# Side-chain recognition between a minibinder and a PYL12-like receptor

The target is the abscisic acid receptor PYL12-like from Chenopodioideae.

Target sequence: MVLPSIQECSFSVEQAINAPIEVVWSIIREFHNPKAYKMFISSSASRSSSNTLGSLRNITHVTGFPSTTSIERLDDFSDNDHVLAFSIVGGDHSRRLANYQGTISLRDEVKKEKVNVGDRRRTIVTEKYSVDVPRDSTLEETRYLVDTLVGFNLKSLARVAEHTVS

Starting minibinder sequence: DDDDDDDDDEEEIIEIFEEFEDLLEKMFRFMRRWSKDGDDEVDDVIEEILFYVLKNFLPDDVDDSVIRKHVAKFKKKLLE

Structure prediction before any mutation:
């Protein structure tokens, strides 16, 4: 018998975006304005508009999906490295998002065989995450849910960024 | 009377749904797979999710009734 330990679900999701890294970062870097790209947010509020480590954003979701409210803390931020890390630390988070931690990073993608506008203007966004697997769930179920949720947000980011440059 | 502007909105609605179709299918399969007892309640939540995906990207002046019409059509396609 294996003593119960909290099983961790840790994976990443990538999204290719046909926009320059500066455009994509300009959207992500606004920690206190997640509605600029994240789906299902009816409102967000914070006491500060600055990216001070430890600052909080309070999110209310439409329809209660994936939760009704979420309180999220900024854990790491670097304009130079294009990195933003955050944790869900409060709210009525669903039983499937306990101890969620995410790190978003960007990199340029330049295709070696092409010199055209599309290839030179691509950004790869990666969200690496870790979340607890609920006792009544499996690693596979948890990964499926989180990959889908993160995928929604990153694809929304891609749409916003690509329409900004068009 | 109100048909000409609806054509442009319909094209944008279709483009948004097509862009998110794979993710929407995955999410809805998850929701139906894990909600064995309450299929009707899941369907209502699916409609609201589709509605807010469109509200997120459409101009504010697009009539909600136009959006709801397309939500019903697209939900039907996704859940066949």

All structures and binding effects described here come from computational prediction, and none has been measured.

## The first helix at the target's Tyr144 and Leu145

The binder swap Phe30Tyr brings a predicted gain over the starting design. Phe30, on the binder's first helix, lies against the target's Tyr144 and Leu145. Tyrosine keeps both contacts and also reaches the target's Phe65 and Glu141. A ring with a polar tip plausibly suits this spot, where hydrophobic side chains border charged ones. Elsewhere, binder Met27 picks up the target's Thr148, while binder Glu48 and Ile49 ease away from the target's Thr63 and Phe65, respectively. This variant becomes the reference, the design on which further swaps are made and against which they are judged.

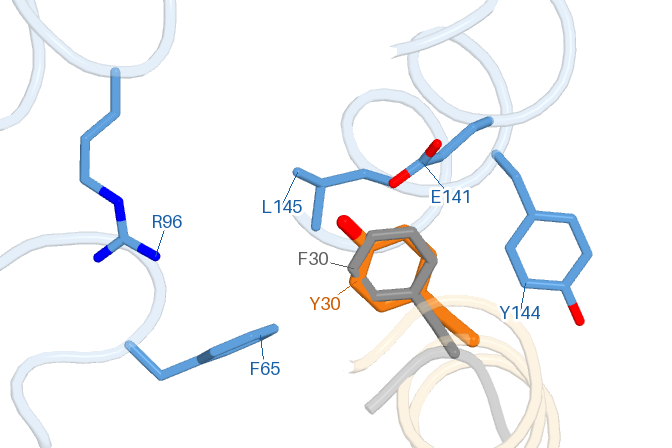
Phe30Tyr is shown with the old side chain in gray, the new one in orange, and the target's Phe65, Arg96, Glu141, Tyr144 and Leu145 in blue. Only one of the repeated predictions is pictured each time, with dashes for its possible hydrogen bonds; the description keeps to bonds found in a majority of the models.

## The second helix and the target's loops

With Tyr52Leu, the design is expected to be a much weaker binder. Tyr52, on the second helix, touches the target's loop residues Phe40 and Val62, whereas leucine retains only Val62. The shorter side chain probably cannot span the two loops, and it has neither an aromatic face nor a hydroxyl to offer. Farther off, binder Glu12 and Glu19 lose their salt bridges to the target's Arg159, and a few new contacts elsewhere do not compensate. Tyr52 stays.

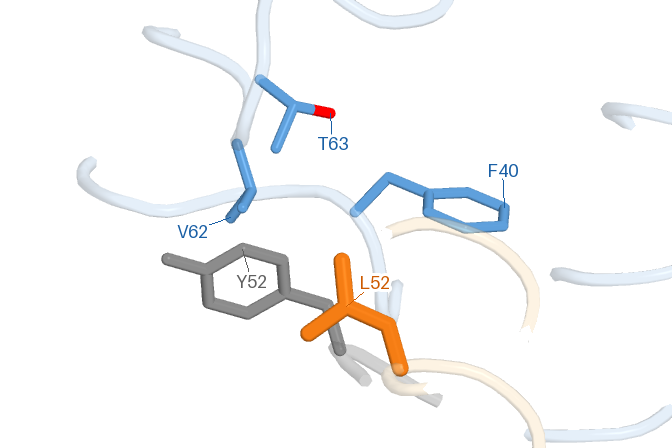
Tyr52Leu is shown beside the target's Phe40, Val62 and Thr63.

Val53Ala, one residue along, leaves predicted binding essentially unchanged. Valine touches the target's Met39 and Phe40, and alanine only Phe40. The contact from this position to Met39 therefore seems to contribute little. The reference keeps valine.

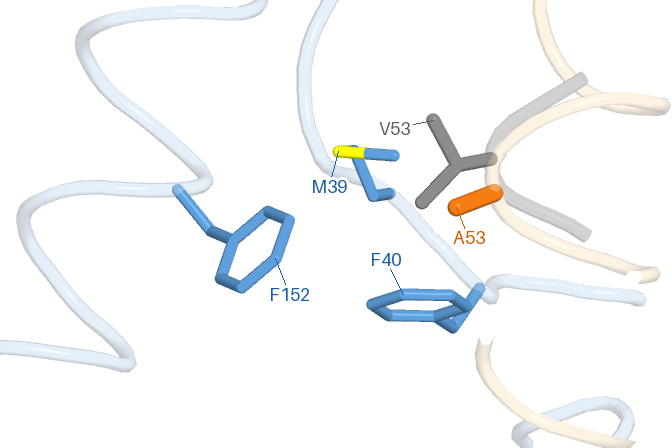
Val53Ala is shown with the target's Met39, Phe40 and Phe152.

## Polar side chains on the two helices

The double swap Lys26Ile/Glu48Asp gives a large predicted loss. In the reference, binder Lys26 rests against the target's Tyr144 and forms a hydrogen bond with it that involves the backbone, while binder Glu48 only grazes the target's Thr63. The variant cannot be placed reliably on the target, so its contacts are unknown. Replacing a long, flexible lysine with a branched side chain may disturb the fit at Tyr144, but the two effects cannot be separated here. Neither swap is kept.

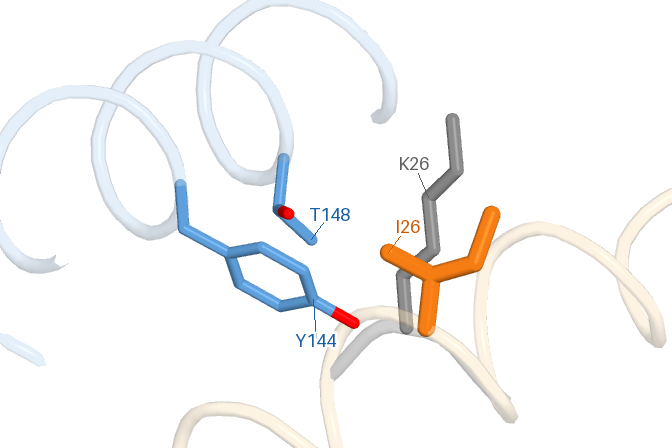
Lys26Ile is shown near the target's Tyr144 and Thr148, with the variant laid onto the reference pose.

## Around the target's Phe40, Phe65 and Phe152

Ile49Met is expected to make a stronger binder. Both the old and the new side chain, on the second helix, contact the target's Phe40, and the only added contact is between binder Met27 and the target's Leu149. These contacts do not readily explain the gain. Methionine is unbranched and more flexible than isoleucine, so it may settle more comfortably among the nearby aromatic rings. The reference now carries Tyr30 and Met49.

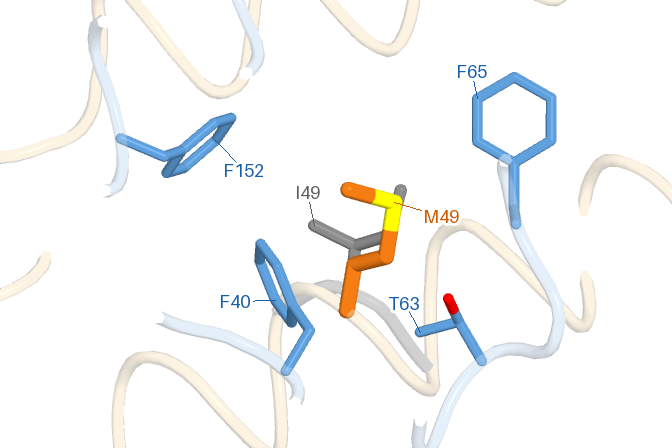
Ile49Met is shown with the target's Phe40, Thr63, Phe65 and Phe152.

No appreciable change is predicted for Met27Trp. From the first helix, Met27 touches the target's Phe65, Leu145, Thr148, Leu149 and Phe152. Tryptophan preserves this set except that it trades Phe65 for Pro66. Binder Arg33 also gains a salt bridge to the target's Glu140, and binder Leu23 loses the target's Thr148. The site apparently accommodates extra bulk without rewarding it, and the swap is not adopted.

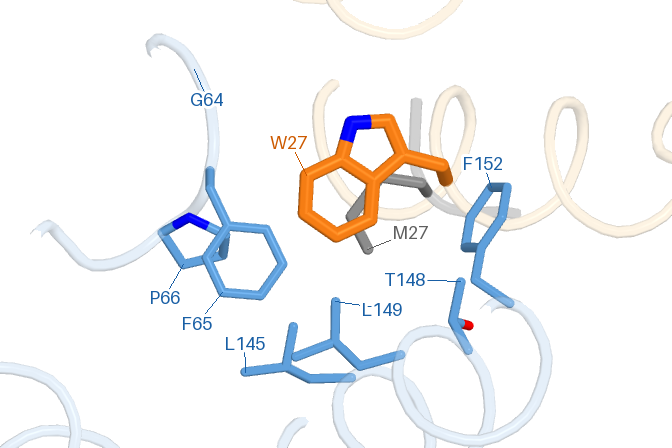
Met27Trp is shown among the target's Phe65, Pro66, Leu145, Thr148, Leu149 and Phe152.

## Aromatic residues along the interface

Trp34Tyr is computed to bind about as well as the reference. Binder Trp34 lies against the target's Glu141 and Tyr144, and the smaller tyrosine reaches only Glu141. A single ring seems sufficient at this end of the first helix. The reference is unchanged.

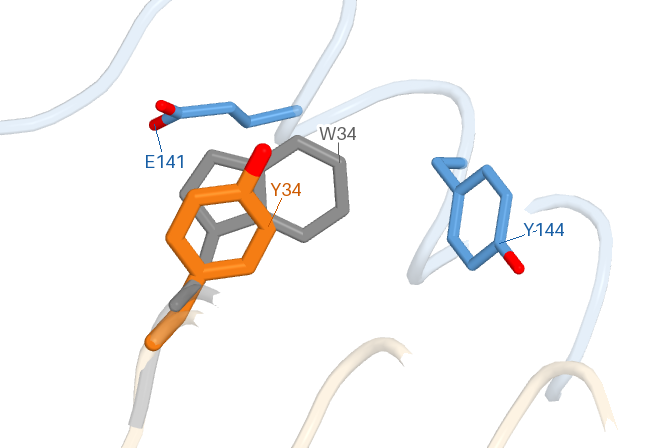
Trp34Tyr is shown next to the target's Glu141 and Tyr144.

A large predicted loss follows from Phe20Glu/Phe57Ser. Binder Phe20 covers the target's Met39, Phe152, Lys155 and Ser156, and binder Phe57 meets Met39, Ser156 and Arg159 from the second helix. In the variant, Glu20 forms a salt bridge with Lys155, and Ser57 hardly reaches Arg159. Binder Trp34 also exchanges its usual partners for the target's Phe65, Arg96 and Leu97. An exposed ion pair is probably poor compensation for the surface that two rings bury, although the cost cannot be divided between the swaps. Both phenylalanines are retained.

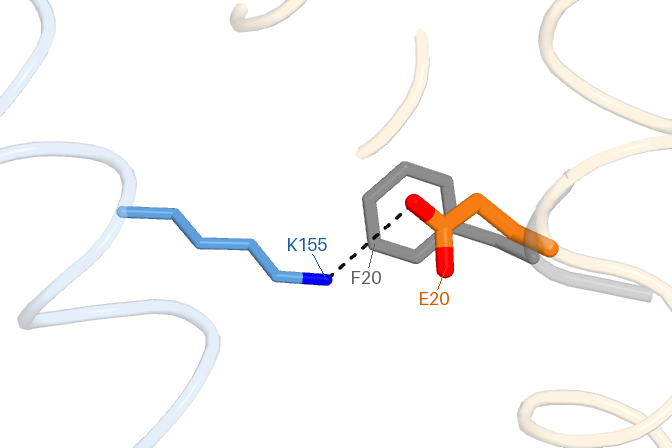
Phe20Glu is shown with the target's Lys155, with the reference binder laid onto the new pose.

## The middle of the first helix

Leu24Phe/Met27Ala yields a predicted gain. Binder Phe24 touches the target's Phe152, as leucine does. Ala27 keeps only Phe65, giving up methionine's contacts with the target's Leu145, Thr148, Leu149 and Phe152. Binder Leu23 also loses the target's Thr148, and the hydrogen bond between binder Lys26 and the target's Tyr144 disappears.

The shrinking set of contacts does not account for the result. Phe24 may provide favorable ring-to-ring packing, or the small, helix-favoring alanine may let its neighbors settle better, but neither swap is tested alone. Both join Tyr30 and Met49 in the reference.

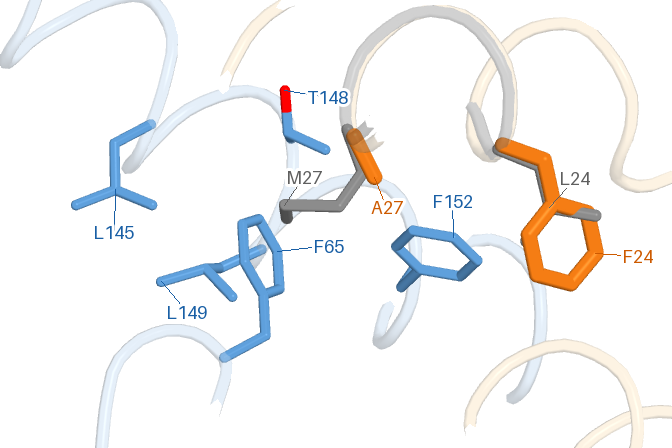
Leu24Phe/Met27Ala is shown with the target's Phe65, Leu145, Thr148, Leu149 and Phe152.

The Tyr30Lys variant is expected to bind far more weakly. In the current reference, Tyr30 contacts the target's Phe65, Glu141, Tyr144 and Leu145, and also hydrogen-bonds to Arg96. Lysine retains only Glu141 and Tyr144, and binder Ala27 loses the target's Phe65 as well. Although the nearby target glutamates might seem to invite a positive charge, no salt bridge forms with the lysine. The site appears to need a ring that covers its hydrophobic part, and Tyr30 remains.

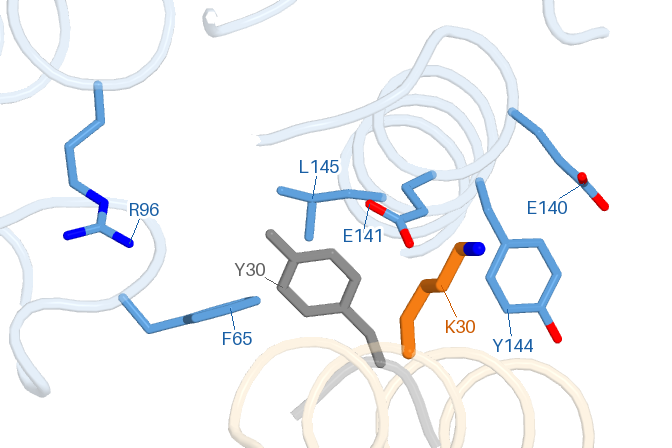
Tyr30Lys is shown with the target's Phe65, Arg96, Glu140, Glu141, Tyr144 and Leu145.

For Lys26Val, the prediction is a large loss. Binder Lys26 lies along the target's Tyr144, whereas valine leaves that ring and touches Thr148 instead. Since the reference already lacks the hydrogen bond here, the likelier causes are the loss of lysine's long aliphatic stem and the poorer fit of a β-branched residue in a helix. This reading also fits the earlier variant containing Ile26. Lysine is kept.

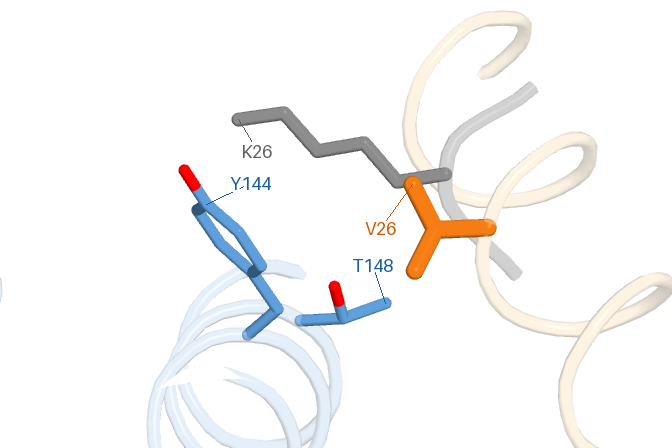
Lys26Val is shown beside the target's Tyr144 and Thr148.

Leu23Met also produces a large predicted loss. Binder Leu23 sits over the target's Gly151, between Phe152 and Lys155. Methionine keeps Gly151 and Phe152 but exchanges Lys155 for Thr148, and the binder shifts on the target. Despite some new contacts, its Glu19 loses the salt bridge to the target's Arg159, and its Phe20 and Tyr30 lose the target's Ser156 and Phe65, respectively. Leucine's shape may fit the shallow hollow over the glycine and hold the helix in register. The reference retains it.

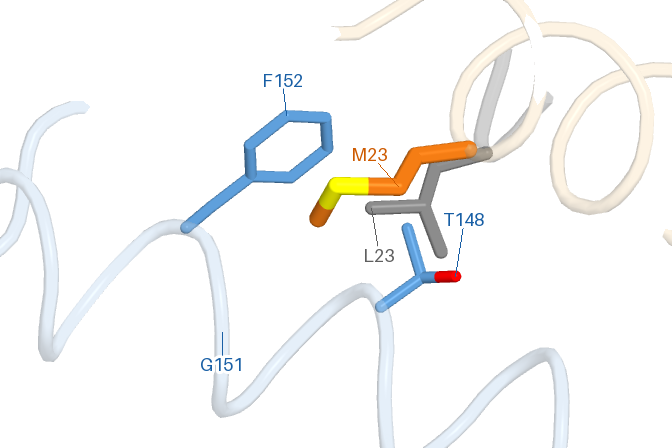
Leu23Met is shown with the target's Thr148, Gly151 and Phe152, with the reference binder laid onto the new pose.

## The rim near the target's Glu141 and Thr63

Trp34Tyr/Glu48Met brings neither a clear gain nor a clear loss in predicted binding. Binder Tyr34 again keeps the target's Glu141 and gives up Tyr144. Binder Met48 makes fuller contact with the target's Thr63 than glutamate does, and binder Glu12 regains a salt bridge to the target's Arg159. These peripheral changes seem to matter little in sum, and neither swap is carried forward.

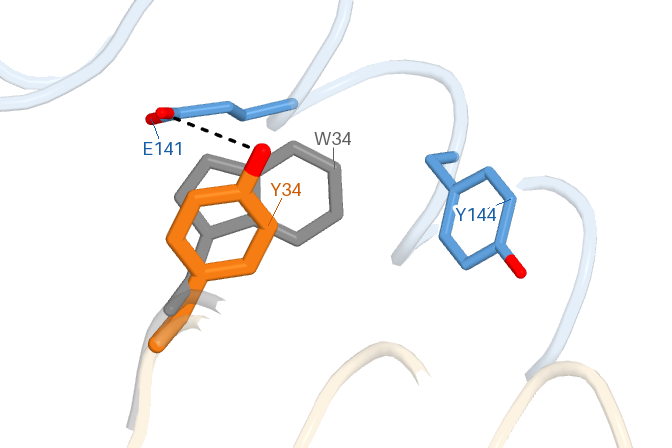
Trp34Tyr, from the double swap, is shown with the target's Glu141 and Tyr144.

Made alone on the same reference, Trp34Tyr again leaves expected binding about where it is. The contact with the target's Tyr144 goes, the one with Glu141 persists, and a salt bridge appears between binder Lys36 and the target's Asp136. Comparison with the preceding variant suggests that Glu48Met is close to neutral too. Trp34 stays in place.

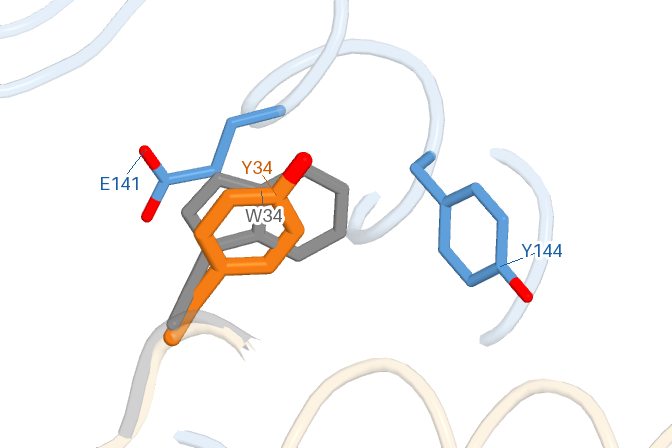
Trp34Tyr is shown as a single swap beside the target's Glu141 and Tyr144.

## The first helix at the target's Gly151 and Tyr144

Leu23His/Tyr30Arg is expected to be a much weaker binder. The swaps replace the leucine over the target's Gly151 and the tyrosine that links the target's Phe65, Arg96 and Tyr144. No dependable binding arrangement emerges, so new contacts cannot be described. Either swap could be responsible, since both put more polar side chains at positions already sensitive to single changes. Neither is adopted.

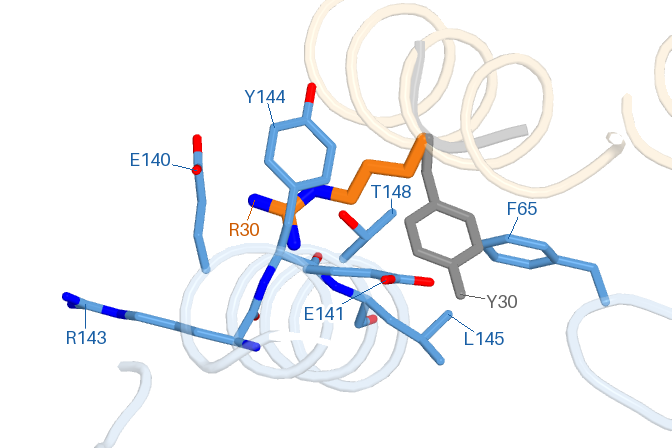
Tyr30Arg is shown near the target's Phe65, Glu141, Tyr144 and Leu145, with the variant laid onto the reference pose.

## The resulting interface

The best design overall is Leu24Phe/Met27Ala/Phe30Tyr/Ile49Met. It is expected to be a much stronger binder than the starting design, and its interface is modelled with confidence.

Final sequence: DDDDDDDDDEEEIIEIFEEFEDLFEKAFRYMRRWSKDGDDEVDDVIEEMLFYVLKNFLPDDVDDSVIRKHVAKFKKKLLE

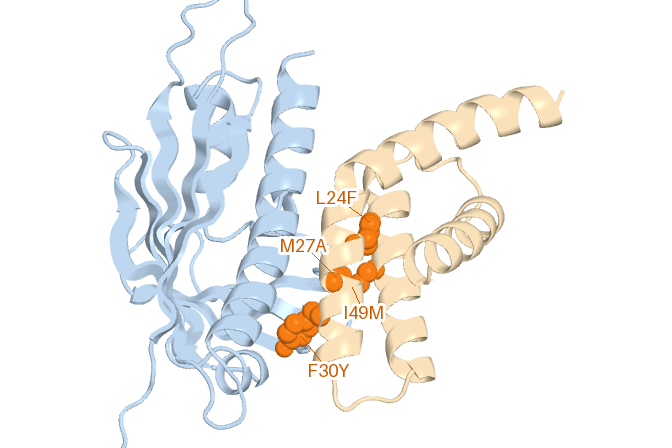
The whole final complex is shown with the target in pale blue, the binder in pale orange and the side chains that differ from the start as orange spheres.

The predictions favor a binder that covers the target's hydrophobic helix face and neighboring loops with well-fitted, largely nonpolar side chains. On the binder's first helix, they favor leucine at 23 over the target's Gly151, lysine's long stem at 26 along Tyr144, and tyrosine at 30, with its ring against Phe65 and Leu145 and its hydroxyl toward Arg96. Binder Phe24 and Ala27 are favored as a pair.

On the second helix, the preferred residues are a flexible methionine at 49, which in the final model meets the target's Phe40, Phe65 and Phe152, and tyrosine at 52, which contacts Met39, Phe40 and Val62 and hydrogen-bonds to the backbone of Phe40 and Ile41. Binder Phe20 and Phe57 together cover the area around the target's Ser156, with binder Glu19 pairing with Arg159 alongside.

Binder positions 34, 48 and 53 appear more forgiving, tolerating tyrosine, methionine and alanine, respectively. The predictions argue against exchanging the rings at 30 and 52, or the pair at 20 and 57, for non-aromatic side chains, against a short, branched residue at 26, and against even a conservative change at 23. Extra salt bridges at the rim bring no evident predicted benefit.